# Mutating an antibody Fv against a Halomonas helix-turn-helix protein

The target, a helix-turn-helix domain-containing protein from Halomonas: MLNGSSVSDFVVKRQKELGLANADLANALGYSNHNVITMIRSGKTRLPLDKVRPMARVLDVDLAWLFRAVMSEYVPDTLAAIEQSLGAFTSQNERNLLEVWRHATDSSDPEITDELRKGFMSIMRLKEELAKP

The starting antibody Fv: VH: DVQLQESGPSLVKPSQTLSLTCSVTGDSITRVAWSWIRKFPGNRLEYMGYVSYSGSTYYNPSLKSRISITRDTSKNQYYLDLNSVTTEDTATYYCANYLASYWGQGTLVTVSA VL: DIVLTQSPATLSVTPGNSVSLSCRASQSVGRALHWYQQKSHESPRLLIKYASTRASGIPSRFRGRGRGTRFRLSINSVETEDFGMYFCQQYLYDPETFGGGTKLEIK

This is the structural model for those sequences.
């Protein structure tokens, strides 16, 4: 048994759970020939990336989750590069700081002015002074 | 709760058309697909076809062009027509939702002269 | 068409004992397989979805397993209400097809 993450397995299971026939999926994806649905279900053909959004809608599943599942199966190195790039910009402590920032600014996303930049630097200098033995 | 009920004649003569109605309560026939399934003497089940939520149909090739499944969304009913019947079409006919979690009670249709 | 072969055709069991029913597909159907129970003069009842998931209201003594071409339905500690016919059904390929059934009867 797969780890339950195969796109084909998910489509077959979710489609049946929702009571949707192959013709229903074909219509939702804009295919006139539902034989393409049979090929996707059996794993003989990949779900095209431009069809992920309508598939997520008709299967009533989170779009981001389905995109990630599809990319993980079809283009795992591309997914890894994207996630490494996004994660490379923030650490856990940086994310914790962003929570404090968002709370303090009521999520208004204010511009970082020179005064605000100097304020941050002053806070960091004060933090260093308080840490001196 | 969803309920399905088959109705129609219990006796049909050979060469005639077998026509059945499935009345659905508790759900809309435009939400999901709905099926016809039959059980022959000797406990063999055959999937006959469905009408999808969009109104498209699928028919088992074993029935070729003899079968038609239609619906009336205003009455929340869907229908089976099977043309040119023979004694081999004698069976208990069931309507069911496509998941097959709800079935009608079934109606025995006998084809004889 | 996918042929589903169920065995045995008849299975006699004393209530309280456990049984296992077999369904073999002529080619892989992945996990797209349901199990149904049908008692005399009743409509079929969905028992197991997607090879192993119990349908709503189905007791835990019913368990399904398998994938590909070989599937089993287990009934632990059979109760008198469990006697009747059991069918498997594949829905990966059209036309959907059913097995010939296994009759579970009292020994």

Residues are numbered sequentially along each chain, not by an antibody convention. Nothing was measured in the laboratory: all structures and outcomes were computed.

The site comprised helical target residues, including V12, K16, D24 and R41, and the loop G19–A21. The antibody's heavy chain covered that loop and D24, its light chain met V12 and R41, and both converged on K16. Each step mutated the best design so far, called the current lead.

## Step 1: heavy-chain Y98→H/L99→I with light-chain Y50→R

Heavy-chain Y98→H/L99→I with light-chain Y50→R made predicted binding far weaker. The original heavy-chain pair had lain against target K16 and the loop, while light-chain Y50 contacted target D9 and K13. The mutant could not be placed reliably, and no single mutation could be blamed. The starting design remained the current lead.

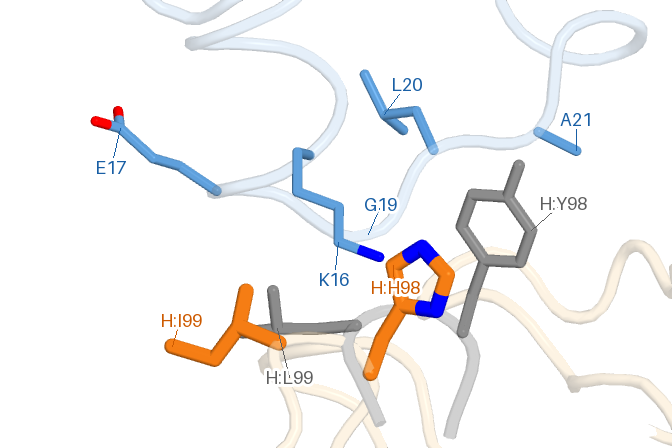
Heavy-chain Y98→H/L99→I near target K16, E17 and G19–A21, with old side chains gray, new ones orange and target residues blue. Each close-up shows one of several predicted models, with close polar atoms joined by dashes; some don't hold up in repeat predictions, and the text doesn't count them.

## Step 2: heavy-chain Y53→N

The heavy-chain Y53→N variant was predicted to bind more tightly and became the current lead. Tyrosine and asparagine at this CDR-H2 position both rested against target D24 and made a backbone hydrogen bond to it. The aromatic ring appeared dispensable, but the unchanged contacts did not explain the gain.

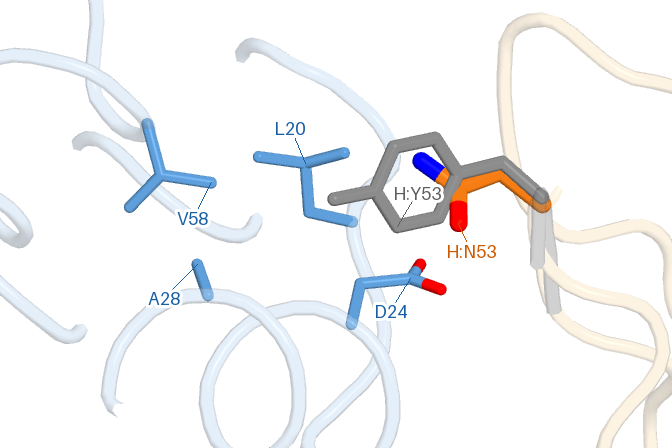
Heavy-chain Y53→N with target L20, D24, A28 and V58.

## Step 3: heavy-chain L99→Y

Heavy-chain L99→Y was expected to leave binding about unchanged and was not kept. In CDR-H3, leucine had touched target K16, and tyrosine reached E17 as well. However, heavy-chain N53 lost its hydrogen bond to target D24, and heavy-chain Y98 its contact with target A21, perhaps cancelling any benefit.

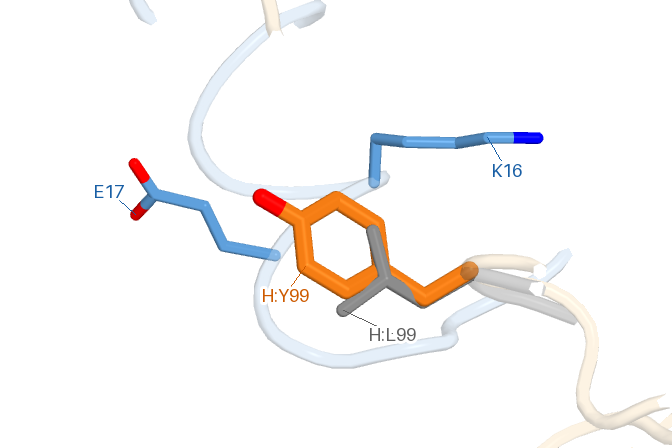
Heavy-chain L99→Y beside target K16 and E17.

## Step 4: heavy-chain L99→A

Compared with the current lead, heavy-chain L99→A bound better in the prediction and was carried forward. Alanine gave up leucine's packing against target K16 and only grazed K16, E17 and G19. Less contact was therefore no handicap here, possibly because a small side chain let CDR-H3 settle more easily against the target.

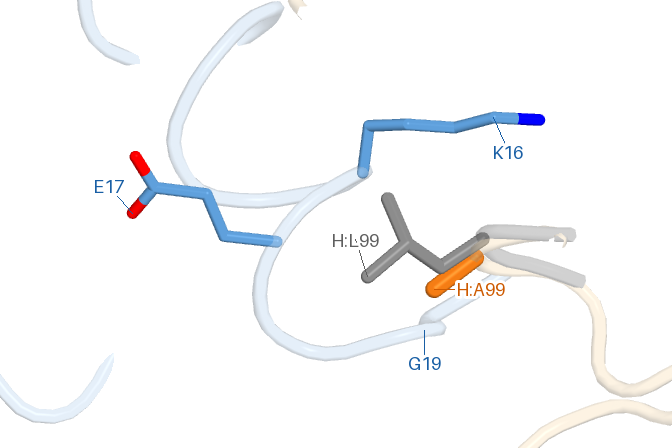
Heavy-chain L99→A beside target K16, E17 and G19.

## Step 5: heavy-chain A33→V

The computed effect of heavy-chain A33→V on binding was strongly unfavorable, so alanine stayed. This CDR-H1 residue had formed a backbone-to-backbone hydrogen bond with target G19, whereas valine pressed against L20 and A21. Heavy-chain S52 and N53 also lost their hydrogen bonds to target D24. The branched side chain probably prevented the close approach these bonds required.

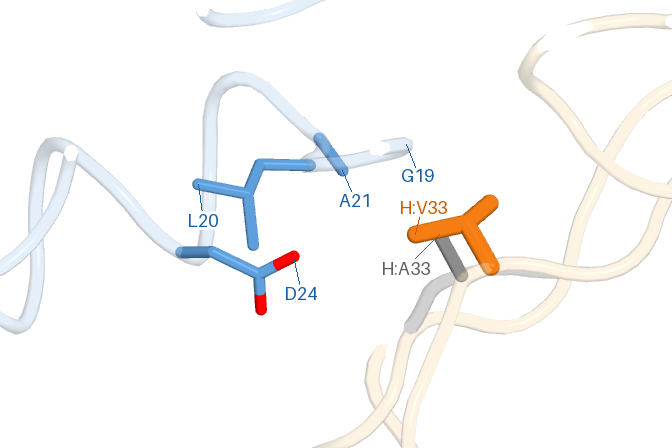
Heavy-chain A33→V with target G19–A21 and D24.

## Step 6: heavy-chain N53→R/Y98→K with light-chain T53→A

Heavy-chain N53→R/Y98→K with light-chain T53→A improved predicted binding, and all three mutations entered the current lead. Heavy-chain R53 preserved the contacts with target D24 and added packing against L20; its positive charge may also have suited the aspartate.

Heavy-chain K98 retained the backbone hydrogen bond to target K16 and the packing against G19 and A21. It no longer packed against K16 or L20, however, and brought a like charge near K16. Light-chain position 53 made no consistent contact before or after. The gain could be credited only to the combination.

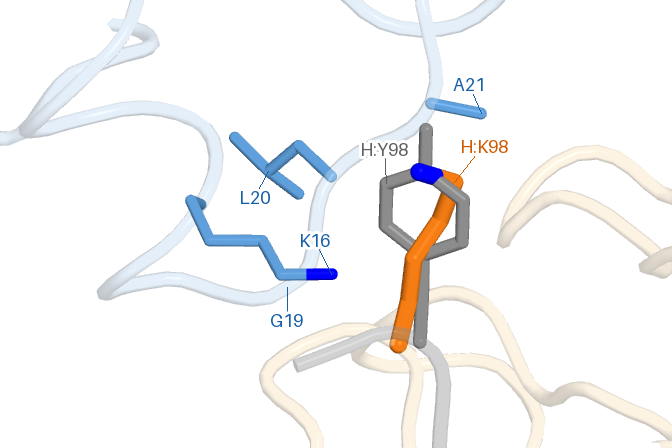
Heavy-chain Y98→K with target K16 and G19–A21.

## Step 7: heavy-chain V32→F

Heavy-chain V32→F weakened the modelled hold on the target and was dropped. Like valine, the larger ring merely brushed target L18 and G19, adding bulk to CDR-H1 without new packing. Target D24 lost its hydrogen bond from heavy-chain S52 and gained one from the backbone of heavy-chain S54, an exchange that did not clearly explain the decline.

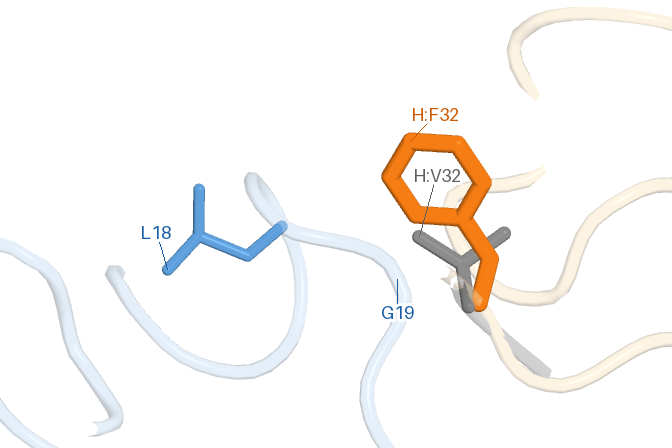
Heavy-chain V32→F near target L18 and G19.

## Step 8: light-chain Y91→P

The light-chain Y91→P variant was predicted to bind far less tightly than the current lead and was discarded. In CDR-L3, tyrosine had lain against target V12 and K16 while its backbone hydrogen-bonded to R41. No reliable complex emerged with proline, which removed the aromatic surface and may also have distorted the loop.

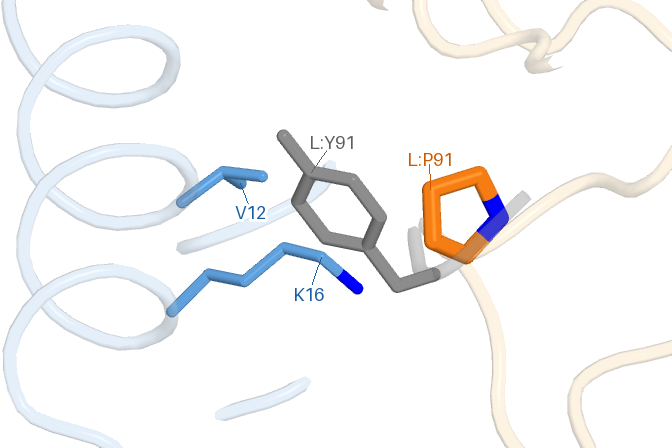
Light-chain Y91→P with target V12 and K16.

## Step 9: heavy-chain S54→D/A99→E with light-chain Y91→V

Heavy-chain S54→D/A99→E with light-chain Y91→V was expected to weaken binding greatly, and none was retained. Heavy-chain D54 placed a negative charge near target D24, which serine had scarcely touched, while heavy-chain E99 packed against target K16. Light-chain V91 kept the backbone bond to target R41 but lost the packing against V12 and K16. Both repulsion and lost packing were plausible causes.

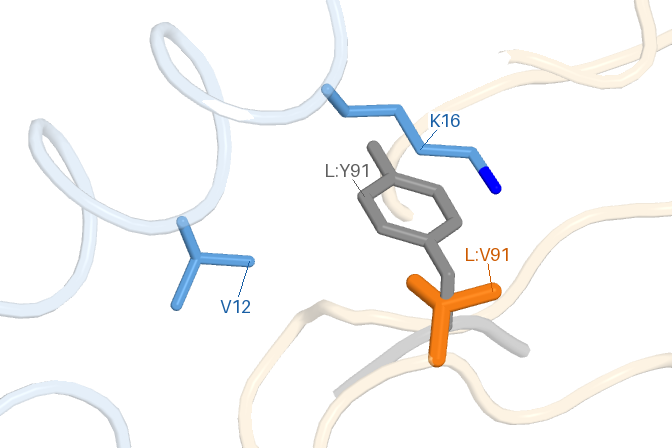
Light-chain Y91→V with target V12 and K16.

## Step 10: heavy-chain S52→A/S54→N with light-chain L92→Q

Heavy-chain S52→A/S54→N with light-chain L92→Q was modelled as binding about as well as the current lead, which stayed in place. Heavy-chain A52 could not make serine's hydrogen bond to target D24, but the backbone of heavy-chain N54 supplied one. Light-chain Q92 traded packing against target V12 and R41 for contact with L2 and an added hydrogen bond to the R41 backbone. Gains and losses may have balanced.

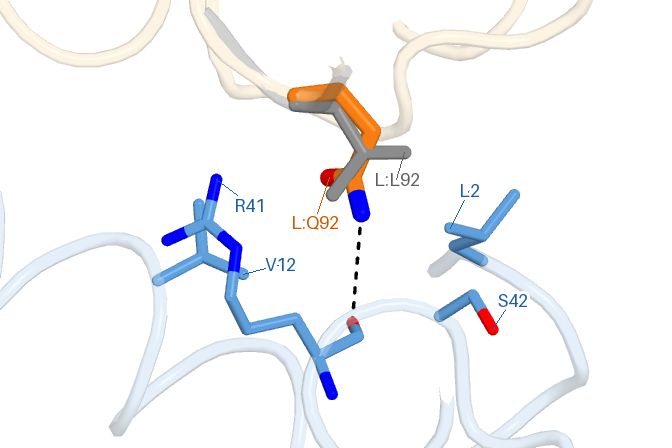
Light-chain L92→Q among target L2, V12, R41 and S42.

## Step 11: heavy-chain R53→H with light-chain Y50→W/Y91→E

The predicted effect of heavy-chain R53→H with light-chain Y50→W/Y91→E was highly unfavorable, and the set was rejected. Histidine added a hydrogen bond to target D24 but lost contact with L20. In CDR-L2, tryptophan spread over target V12, K13 and K16 but lacked tyrosine's bond to the D9 backbone. Glutamate formed a salt bridge with target K16 but left V12, and light-chain L92 lost its packing against target V12 and its bond to R41. The new contacts apparently could not repay these losses.

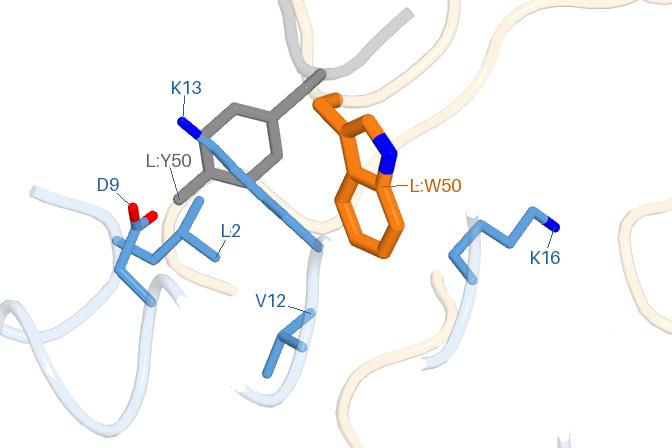
Light-chain Y50→W with target D9, V12, K13 and K16.

## Step 12: light-chain Y91→A

Light-chain Y91→A was a large predicted regression from the current lead, so tyrosine remained. Alanine kept the backbone bond to target R41 but no longer packed against V12 or K16. The backbone bond to target K16 also shifted from heavy-chain K98 to A99. This single mutation suggested that the tyrosine side chain itself mattered, consistent with the proline, valine and glutamate variants.

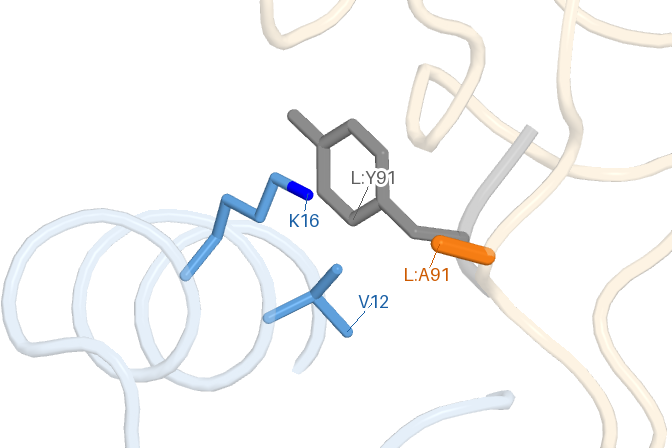
Light-chain Y91→A with target V12 and K16.

## Step 13: heavy-chain S52→K

Heavy-chain S52→K left the antibody with much weaker predicted binding and was not adopted. Serine had hydrogen-bonded to target D24. Lysine could in principle pair with that aspartate, but no dependable binding arrangement was obtained. Since alanine had been tolerated in the step 10 combination, lysine may simply have been too long.

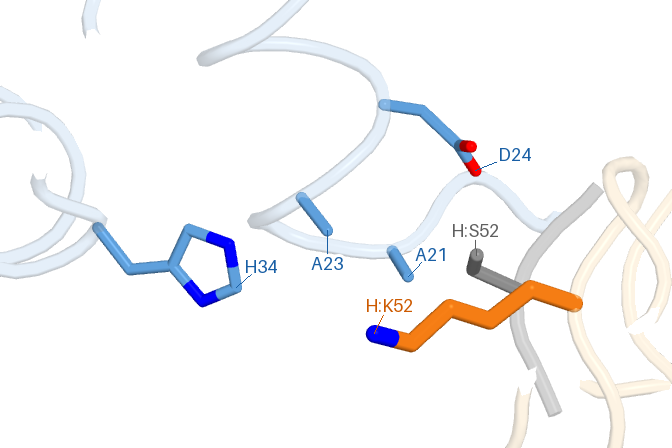
Heavy-chain S52→K with the target's A21, A23, D24 and H34.

## Step 14: heavy-chain A99→W

The heavy-chain A99→W variant was computed to bind far less tightly than the current lead and was set aside. Tryptophan packed against target K16 and E17, which alanine had only skimmed, but heavy-chain K98 lost its packing against target G19 and A21. As with tyrosine in step 3, bulk here seemed to draw the neighboring residue off the target loop.

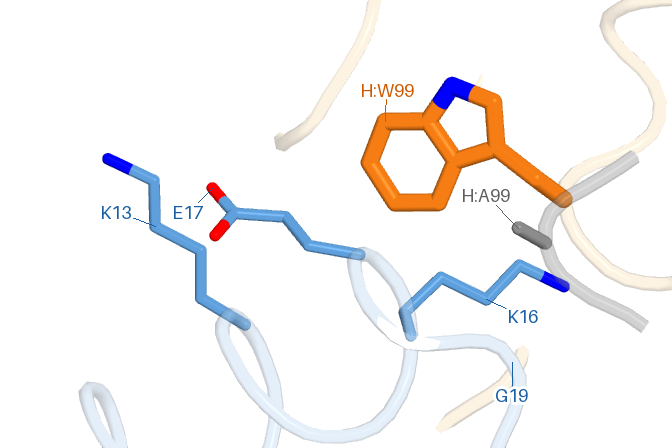
Heavy-chain A99→W with target K13, K16, E17 and G19.

## The resulting design and what the target favors

The best design came from step 6 and carried heavy-chain Y53→R/Y98→K/L99→A with light-chain T53→A. Its interface was modelled with confidence, and its predicted binding was far better than at the start.

Final sequences: VH: DVQLQESGPSLVKPSQTLSLTCSVTGDSITRVAWSWIRKFPGNRLEYMGYVSRSGSTYYNPSLKSRISITRDTSKNQYYLDLNSVTTEDTATYYCANKAASYWGQGTLVTVSA VL: DIVLTQSPATLSVTPGNSVSLSCRASQSVGRALHWYQQKSHESPRLLIKYASARASGIPSRFRGRGRGTRFRLSINSVETEDFGMYFCQQYLYDPETFGGGTKLEIK

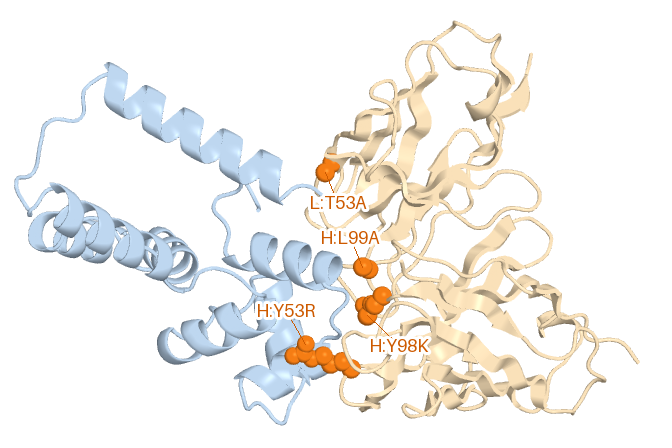
The whole final complex, with the target pale blue, the antibody pale orange and side chains that differ from the start as orange spheres.

The predictions favored tyrosine at light-chain position 91, covering target V12 and K16; every variant replacing it fared far worse. Around it, light-chain E96 formed a salt bridge with target K16, light-chain Y50 met target D9 and K13, and light-chain L92 met target V12 and R41, although none of these three was tested alone.

On the heavy chain, the predictions favored alanine at position 33, allowing a backbone bond to target G19, and alanine at 99. Near target D24, heavy-chain position 52 suited a small residue, while 53 did better with asparagine than tyrosine. Arginine there and lysine at heavy-chain 98, against the target loop, were supported only as part of a combination.

The predictions argued against added bulk at heavy-chain positions 32, 33, 52 and 99 and, less certainly, against a negative charge beside target D24. They favored a close fit around the target loop over new contacts that disturbed it.